Substitutions in a nanobody against a bacterial DUF1653 protein

The target is a bacterial DUF1653 domain-containing protein, or possibly one domain of it. Its site lies mostly on strands, where hydrophobic side chains sit among arginines and lysines.

Target sequence: MAYMHKNSKGESYYLHGRMVTLRGGLKLKIFYFARKPKGKDEIEAIPDGYKVVENKRTGLPMLKKAK

Starting nanobody (VHH) sequence: QVQLVESGGGLVQAGGSLRLSCAASGYLSDDYIMGWFRQAPGKEREGVAAMDIKQGTTLYADSVKGRFTISRDKGKNTVYLQMDSLKPEDTATYYCAAILFGSDYSLNYQWGQGTQVTVSS

Co-folded model of the target and the binder:
């Protein structure tokens, strides 16, 4: 079950994340919201240290580090 | 579709500092991951530092943590690598990269030409 964020326009977005490996072995966790749950890479809750922010023009949510 | 030009490399004594710059000639959207990589002769290119601009996340290779800092100047469309407490083993060609994810989440790298950093003992 993906965490759902309803934006200011009433649109539902579902949180996803995946680990990517950069050349040479650096590992980066990428988070994104999609209009539909993808069935893979779904995240059930906002990770510690992050908050949801919303693009004011489009309403597109994203995670941003809160610390 | 972005061209990257590194500068700021040179010869420096161990314990010294250098600041590398990576100037982008096109628009550098928040969708890019910006990274610094290095390659010593006979070795594979390895990641040194990366910045996910959208999420505000930075990360570093263990060998440079506490010594190197990646940063950016949004107004100048420029990414920096501050390198402090340099060691001879930091000697390499340093490359800036702009990294985007494809629709299949594959990584697409656009590389600069590289700048040489040489650290003498």
């Amino acid at each position: 079950m993906a965490y759902m964020h309803k934006n200011s326009k009433g649109e539902s977005y579902y949180l996803h994340g995946r680990m990517v490996t950069l050349r040479g072995g650096l590992k980066l966790k990428i988070f994104y919201f999609a209009r539909k749950p993808k069935g893979k890479d779904e995240i059930e809750a906002i990770p510690d240290g992050y908050k949801v922010v919303e693009n004011k023009r489009t309403g597109l949510p994203m995670l941003k580090k809160a610390k | 579709q972005v061209q990257l030009v590194e500068s700021g490399g040179g010869l420096v004594q161990a314990g010294g500092s250098l600041r590398l710059s990576c100037a982008a000639s096109g628009y550098l959207s928040d969708d890019y991951i910006m990274g610094w990589f290095r390659q010593a002769p006979g070795k594979e290119r390895e990641g040194v530092a990366a910045m996910d601009i959208k999420q505000g996340t930075t990360l570093y290779a263990d060998s440079v943590k506490g010594r190197f800092t990646i940063s950016r100047d949004k107004g100048k469309n420029t990414v920096y690598l501050q390198m402090d407490s340099l060691k001879p083993e930091d000697t390499a060609t340093y490359y800036c990269a702009a990294i985007l994810f494809g629709s299949d989440y594959s990584l697409n790298y656009q590389w600069g030409q590289g700048t040489q950093v040489t650290v003498s003992s």

Numbering is sequential along each chain and follows no antibody scheme. All structures, and all judgments of whether binding rises, falls or holds, are computed rather than measured. Each variant carries substitutions in the binder and is compared with the reference, the best design so far, from which it is made.

With Y109->F in CDR3, predicted binding goes down. The tyrosine lies against target R23 and hydrogen-bonds to its backbone, while the variant has no reliable placement. Phenylalanine lacks only the hydroxyl, which suggests that this hydrogen bond matters.

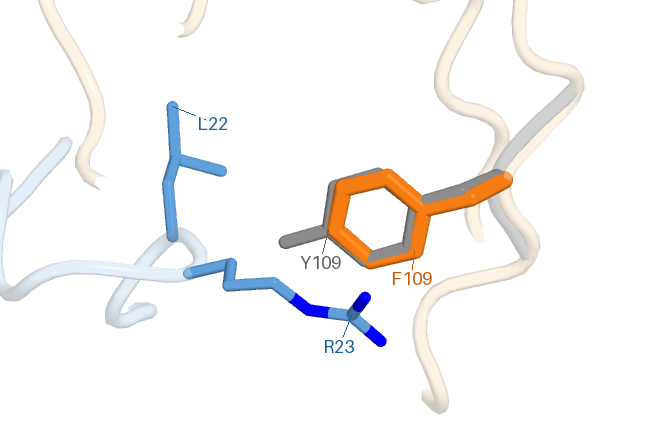
Y109->F is overlaid on the reference pose, with the old side chain gray, the new one orange and target L22 and R23 blue. These views use one predicted model apiece and draw its polar contacts as dashes; some don't hold up in repeat predictions, and the text doesn't count them.

The L59->I variant is predicted to engage the target about as strongly as the reference, and is not kept. Either side chain at this CDR2 position covers target L26 and L28. Isoleucine also reaches target K27, while binder G47 loses its backbone hydrogen bond to target R23.

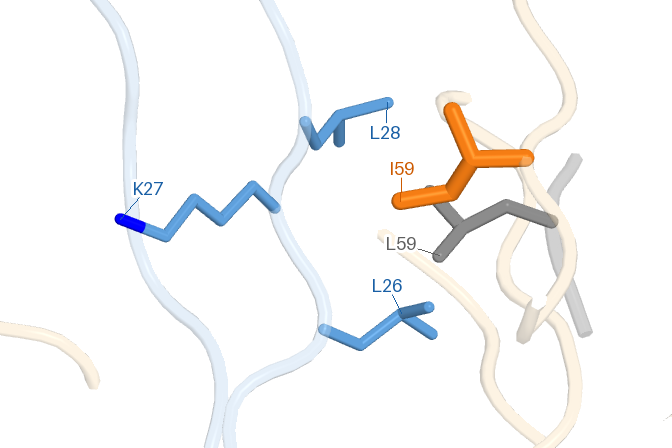
L59->I is shown with target L26, K27 and L28.

What F101->A, Y105->H and Y109->F produce together is weaker predicted binding. In the reference CDR3, F101 covers target V20 and I30, and Y105 meets target R18 and Y32. The variant's pose is uncertain. Lost aromatic surface may contribute, but Y109->F is already unfavorable alone.

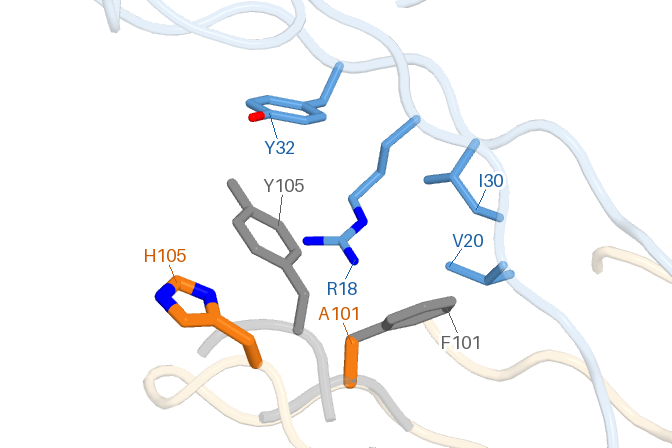
Y105->H and F101->A are overlaid on the reference pose near target R18, V20, I30 and Y32.

If you make I33->T in CDR1, modelled binding falls. Isoleucine rests on target L28, and the threonine variant cannot be placed with confidence. A smaller, polar side chain is probably a poor partner for that leucine.

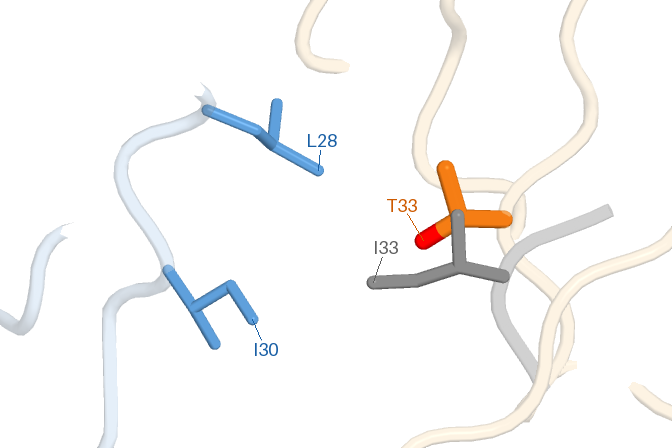
I33->T is shown with target L28 and I30.

The Y109->G variant is expected to bind less strongly than the reference. Glycine removes both the ring and the hydroxyl available to target R23, and no dependable pose emerges.

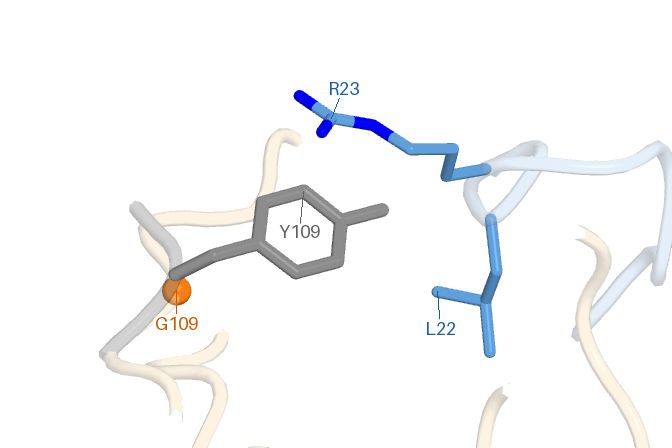
Y109->G is overlaid on the reference pose beside target L22 and R23.

Together, Q55->L in CDR2 and S106->G in CDR3 produce weaker predicted binding. Binder Q55 touches target F31 and shares a backbone hydrogen bond with target K65, while binder S106 has no lasting contact. The new pose is unresolved, and neither substitution can be singled out.

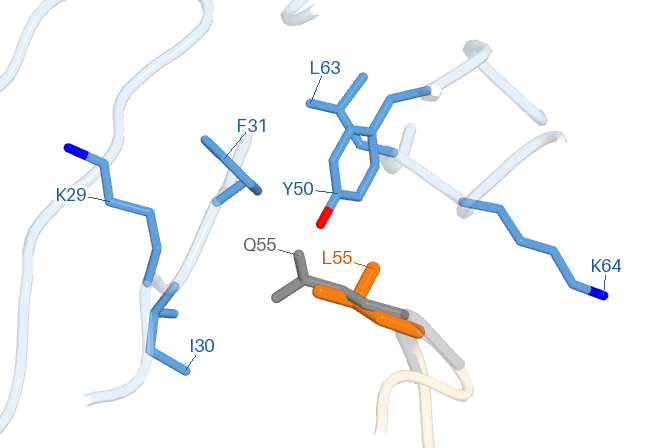
Q55->L is overlaid on the reference pose near target F31, Y50 and L63.

If you make Y105->F in CDR3, predicted binding goes up, and this variant becomes the reference. The ring still lies against target R18 and Y32, although the hydrogen bond to Y32 is gone. Ring packing appears to be the useful part, and the hydroxyl may not repay the cost of leaving water.

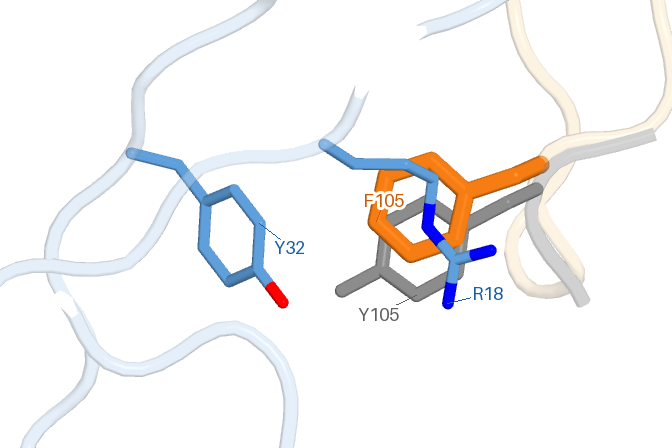
Y105->F is shown with target R18 and Y32.

The variant with D52->H and F101->Y is predicted to engage the target more strongly, and both are carried forward. In CDR2, histidine settles against target I30, which aspartate only grazed. Binder Y101 keeps target I30 but gives up V20. Binder Q55 gains target M62, and binder T57 meets target L28 and hydrogen-bonds to Y50, while binder G47 loses its bond to target R23. Replacing a carboxylate with a ring beside a hydrophobic residue plausibly helps, though neither change is isolated.

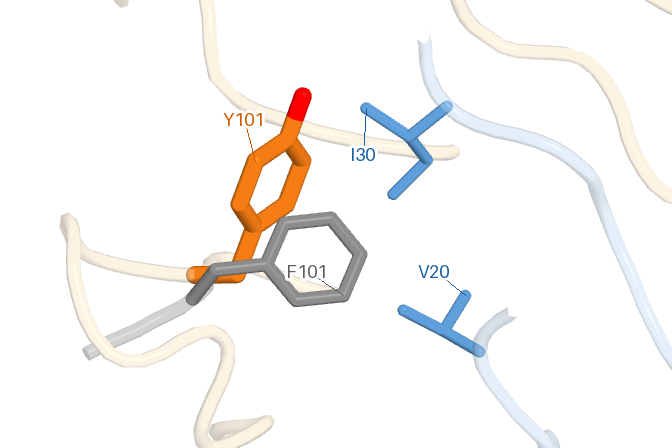
F101->Y is shown with target V20 and I30.

What Y109->L produces is much weaker predicted binding, with no trustworthy pose. Leucine offers target R23 neither a flat ring nor a hydroxyl. Like phenylalanine and glycine, it points to a need for the whole tyrosine.

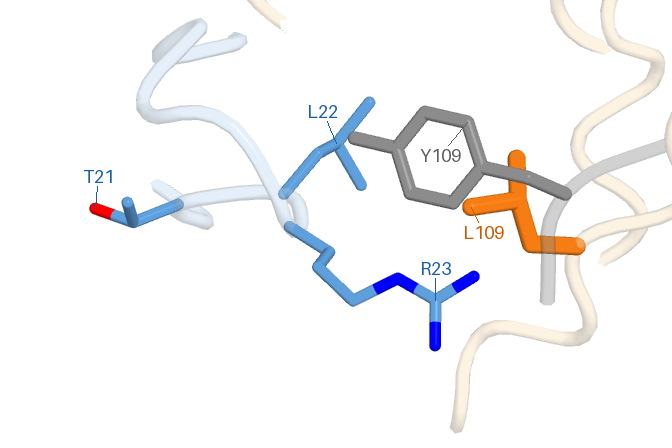
Y109->L is shown with target T21, L22 and R23.

With Q55->D, computed binding goes down. Glutamine contacts target F31 and M62 and hydrogen-bonds to the F31 backbone. Aspartate trades these for target Y50, keeping the backbone bond to target K65, and binder H52 loses target I30. The shorter, charged side chain seems ill suited to this largely nonpolar patch.

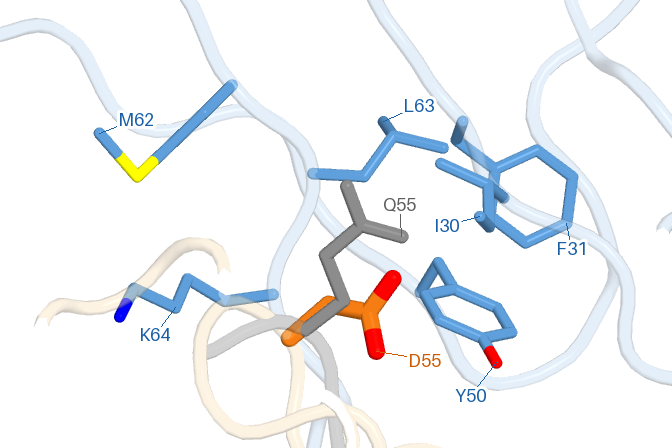
Q55->D is shown with target I30, F31, Y50 and M62.

The I33->V variant is predicted to bind about as strongly as the reference, which stays unchanged. Isoleucine here touches target L28 and I30, and valine keeps only L28. Since the similarly sized threonine was unfavorable, nonpolar character seems to matter more than reach.

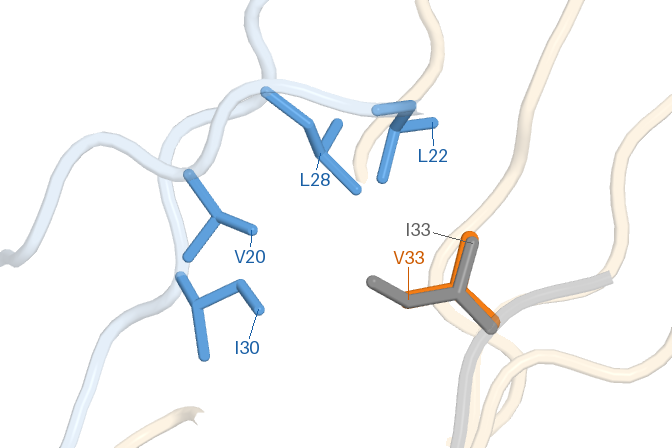
I33->V is shown with target V20, L22, L28 and I30.

Pairing I99->W with Y101->F produces far weaker modelled binding. In the reference, these CDR3 residues contact target L22 and I30, respectively, whereas the variant has no settled placement. Tryptophan may be too bulky, but its effect cannot be separated from the loss of the hydroxyl at 101.

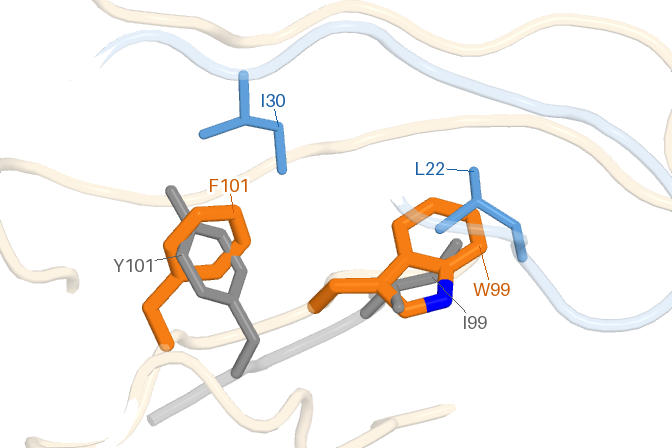
I99->W and Y101->F are shown with target L22 and I30.

If you make L107->D and Y109->A, predicted binding drops sharply and the pose becomes uncertain. The first puts a charge where leucine met target L22, and the second removes the tyrosine that holds target R23. Either could account for the loss.

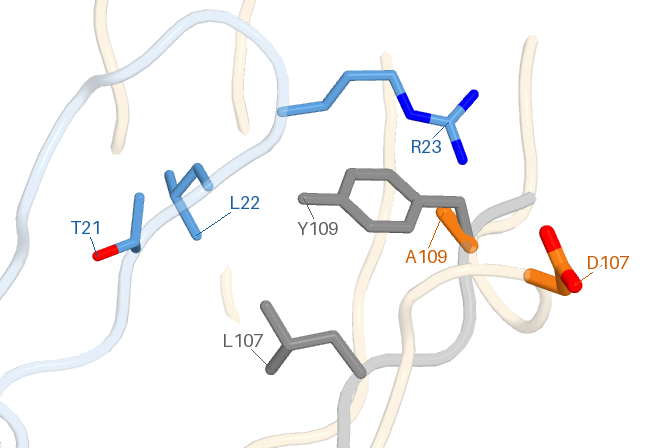
L107->D and Y109->A are overlaid on the reference pose near target T21, L22 and R23.

The variant with Y101->H, F105->L and L107->F is expected to engage the target far less strongly. In the reference, Y101 meets target I30, F105 covers target R18, V20 and Y32, and L107 meets target L22. Reshaping all three may spoil the fit of CDR3, but there is no reliable pose to show how.

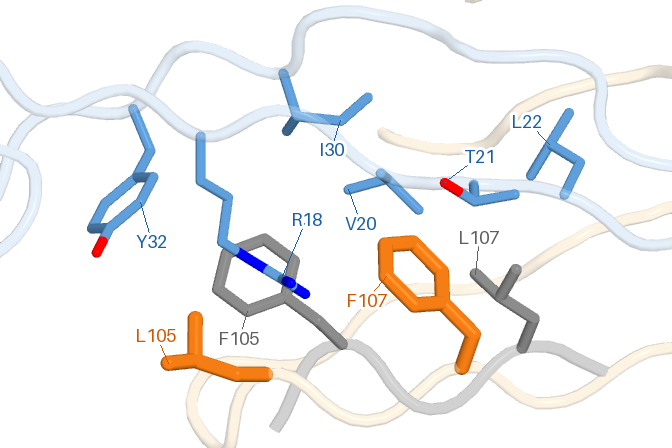
F105->L and L107->F are shown with target R18, V20, L22 and Y32.

What H52->N, K54->S and F105->K produce is much weaker predicted binding. Asparagine leaves target I30 and only brushes L28 and K29, while serine keeps the lysine's contact with target M62. Binder K105 loses target V20 and Y32 and brings positive charge near target R18 and K40. Binder T57 also loses target L28 and Y50. Some contacts form, including a hydrogen bond from binder Y101 to target R18, but repulsion and lost packing probably outweigh them.

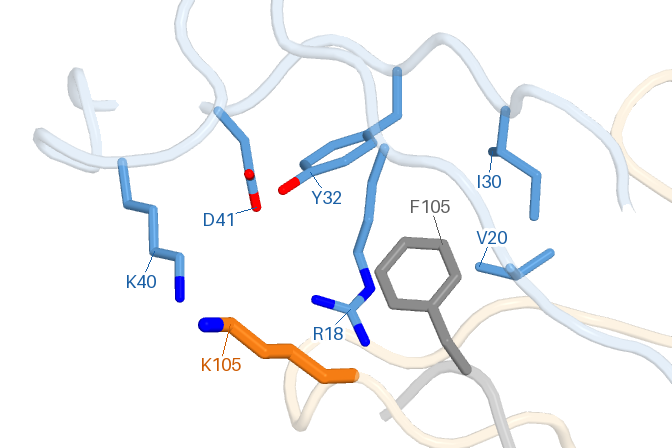
F105->K is shown with target R18, V20, Y32 and K40.

With D31->N in CDR1, predicted binding goes up, giving a new reference. Neither side chain contacts the target steadily, although binder I33 gains target L22. The contacts do not clearly explain this result.

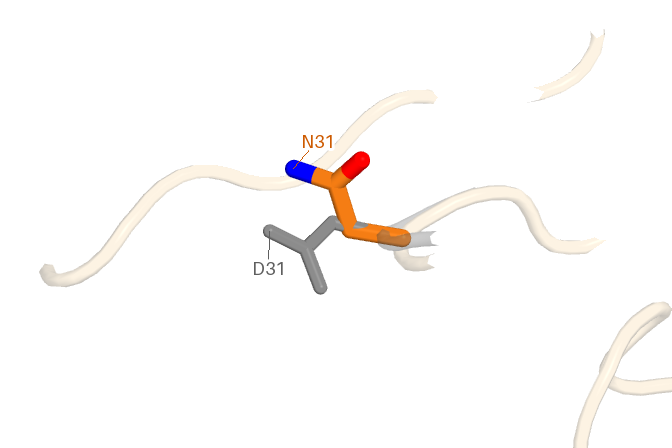
D31->N is shown with no target residue close enough to draw.

The K54->G variant is predicted to bind more strongly than the reference and replaces it. Lysine lay against target M62, whereas glycine only skims M62, L63 and K64. Binder Q55 gains target I30 and a hydrogen bond to the K29 backbone, binder H52 shifts from target I30 to L28, and binder F105 loses target V20. Glycine may let CDR2 settle differently, and it removes a positive charge near target lysines.

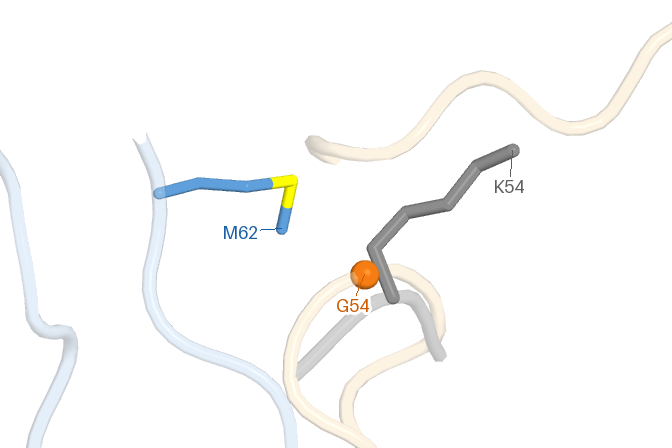
K54->G is shown with target M62.

Together, Q55->L, G56->D and D104->G produce tighter predicted binding, and all three are kept. Leucine gives up the hydrogen bonds at 55 and nestles among target F31, Y50 and L63. Binder D56 lies against target K65, a suitable charge pairing, while binder G104 just grazes target Y32. Binder D30 gains a salt bridge to target K64 and binder N31 reaches target M62, although binder T57 loses target L28 and Y50 and binder I33 loses target L22. Q55->L also appeared in an unfavorable pair, so its value may depend on its neighbors.

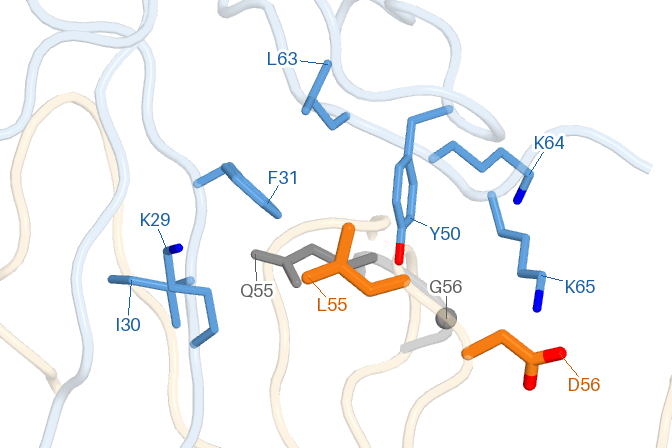
Q55->L and G56->D are shown with target F31, Y50, L63, K64 and K65.

If you make L59->Y and G104->W, predicted binding falls steeply, and the reference stands. Tyrosine keeps target L28 and hydrogen-bonds to the K29 backbone but loses L26, while tryptophan finds no steady partner. Binder Y101 loses target Y32 and its hydrogen bond to the F31 backbone, and binder G47 switches its backbone bond from target G24 to R23. The added bulk may shift the binder on the site.

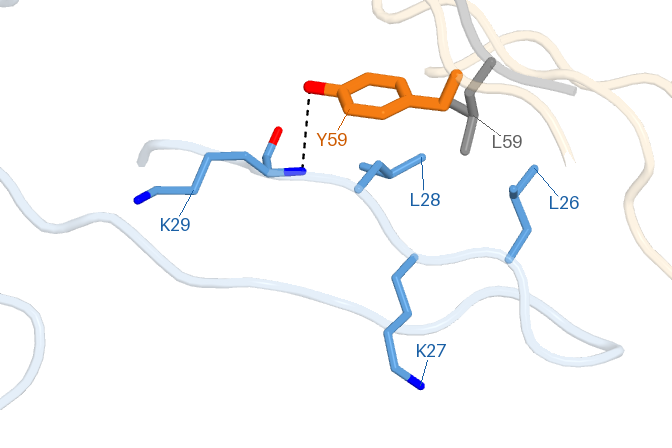
L59->Y is shown with target L26, K27, L28 and K29.

The best design carries D31->N, D52->H, K54->G, Q55->L, G56->D, F101->Y, D104->G and Y105->F. It is predicted to bind far better than the start, with a confidently modelled interface.

Final sequence: QVQLVESGGGLVQAGGSLRLSCAASGYLSDNYIMGWFRQAPGKEREGVAAMHIGLDTTLYADSVKGRFTISRDKGKNTVYLQMDSLKPEDTATYYCAAILYGSGFSLNYQWGQGTQVTVSS

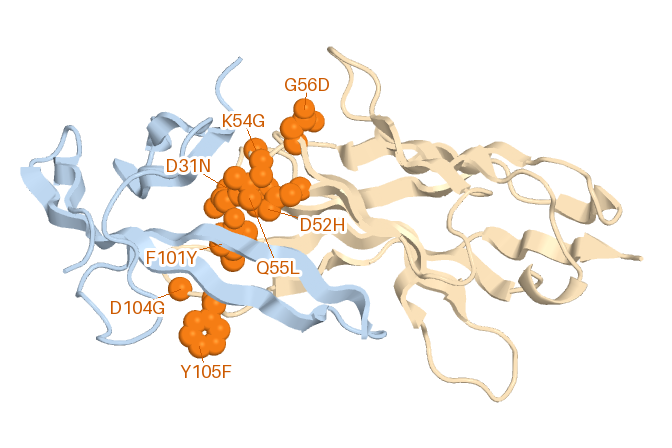
The final complex is shown with the target pale blue, the binder pale orange and side chains that differ from the start as orange spheres.

The predictions favor a binder that covers the target's hydrophobic strands with closely fitting side chains. In CDR3, that means tyrosine at 109 for target R23 and its backbone, and phenylalanine at 105 for target R18 and Y32. The best design also sets Y101 against target I30 and Y32, and aliphatic I99 and L107 against target L22 and V20. Binder positions 33 and 59 suit modest aliphatic residues facing target L28, which binder H52 also meets.

Toward the target's lysines, the predictions favor glycine over lysine at binder 54, and asparagine over aspartate at binder 31. They also favor, as a combination, binder L55 among target F31, Y50 and L63, with acidic binder D30 and D56 beside target K64 and K65. They disfavor replacing binder Y109, or placing threonine at 33 or aspartate at 55. Less certainly, because these come only in combinations, they argue against positive charge at 105, negative charge at 107 and large aromatics at 59, 99 or 104.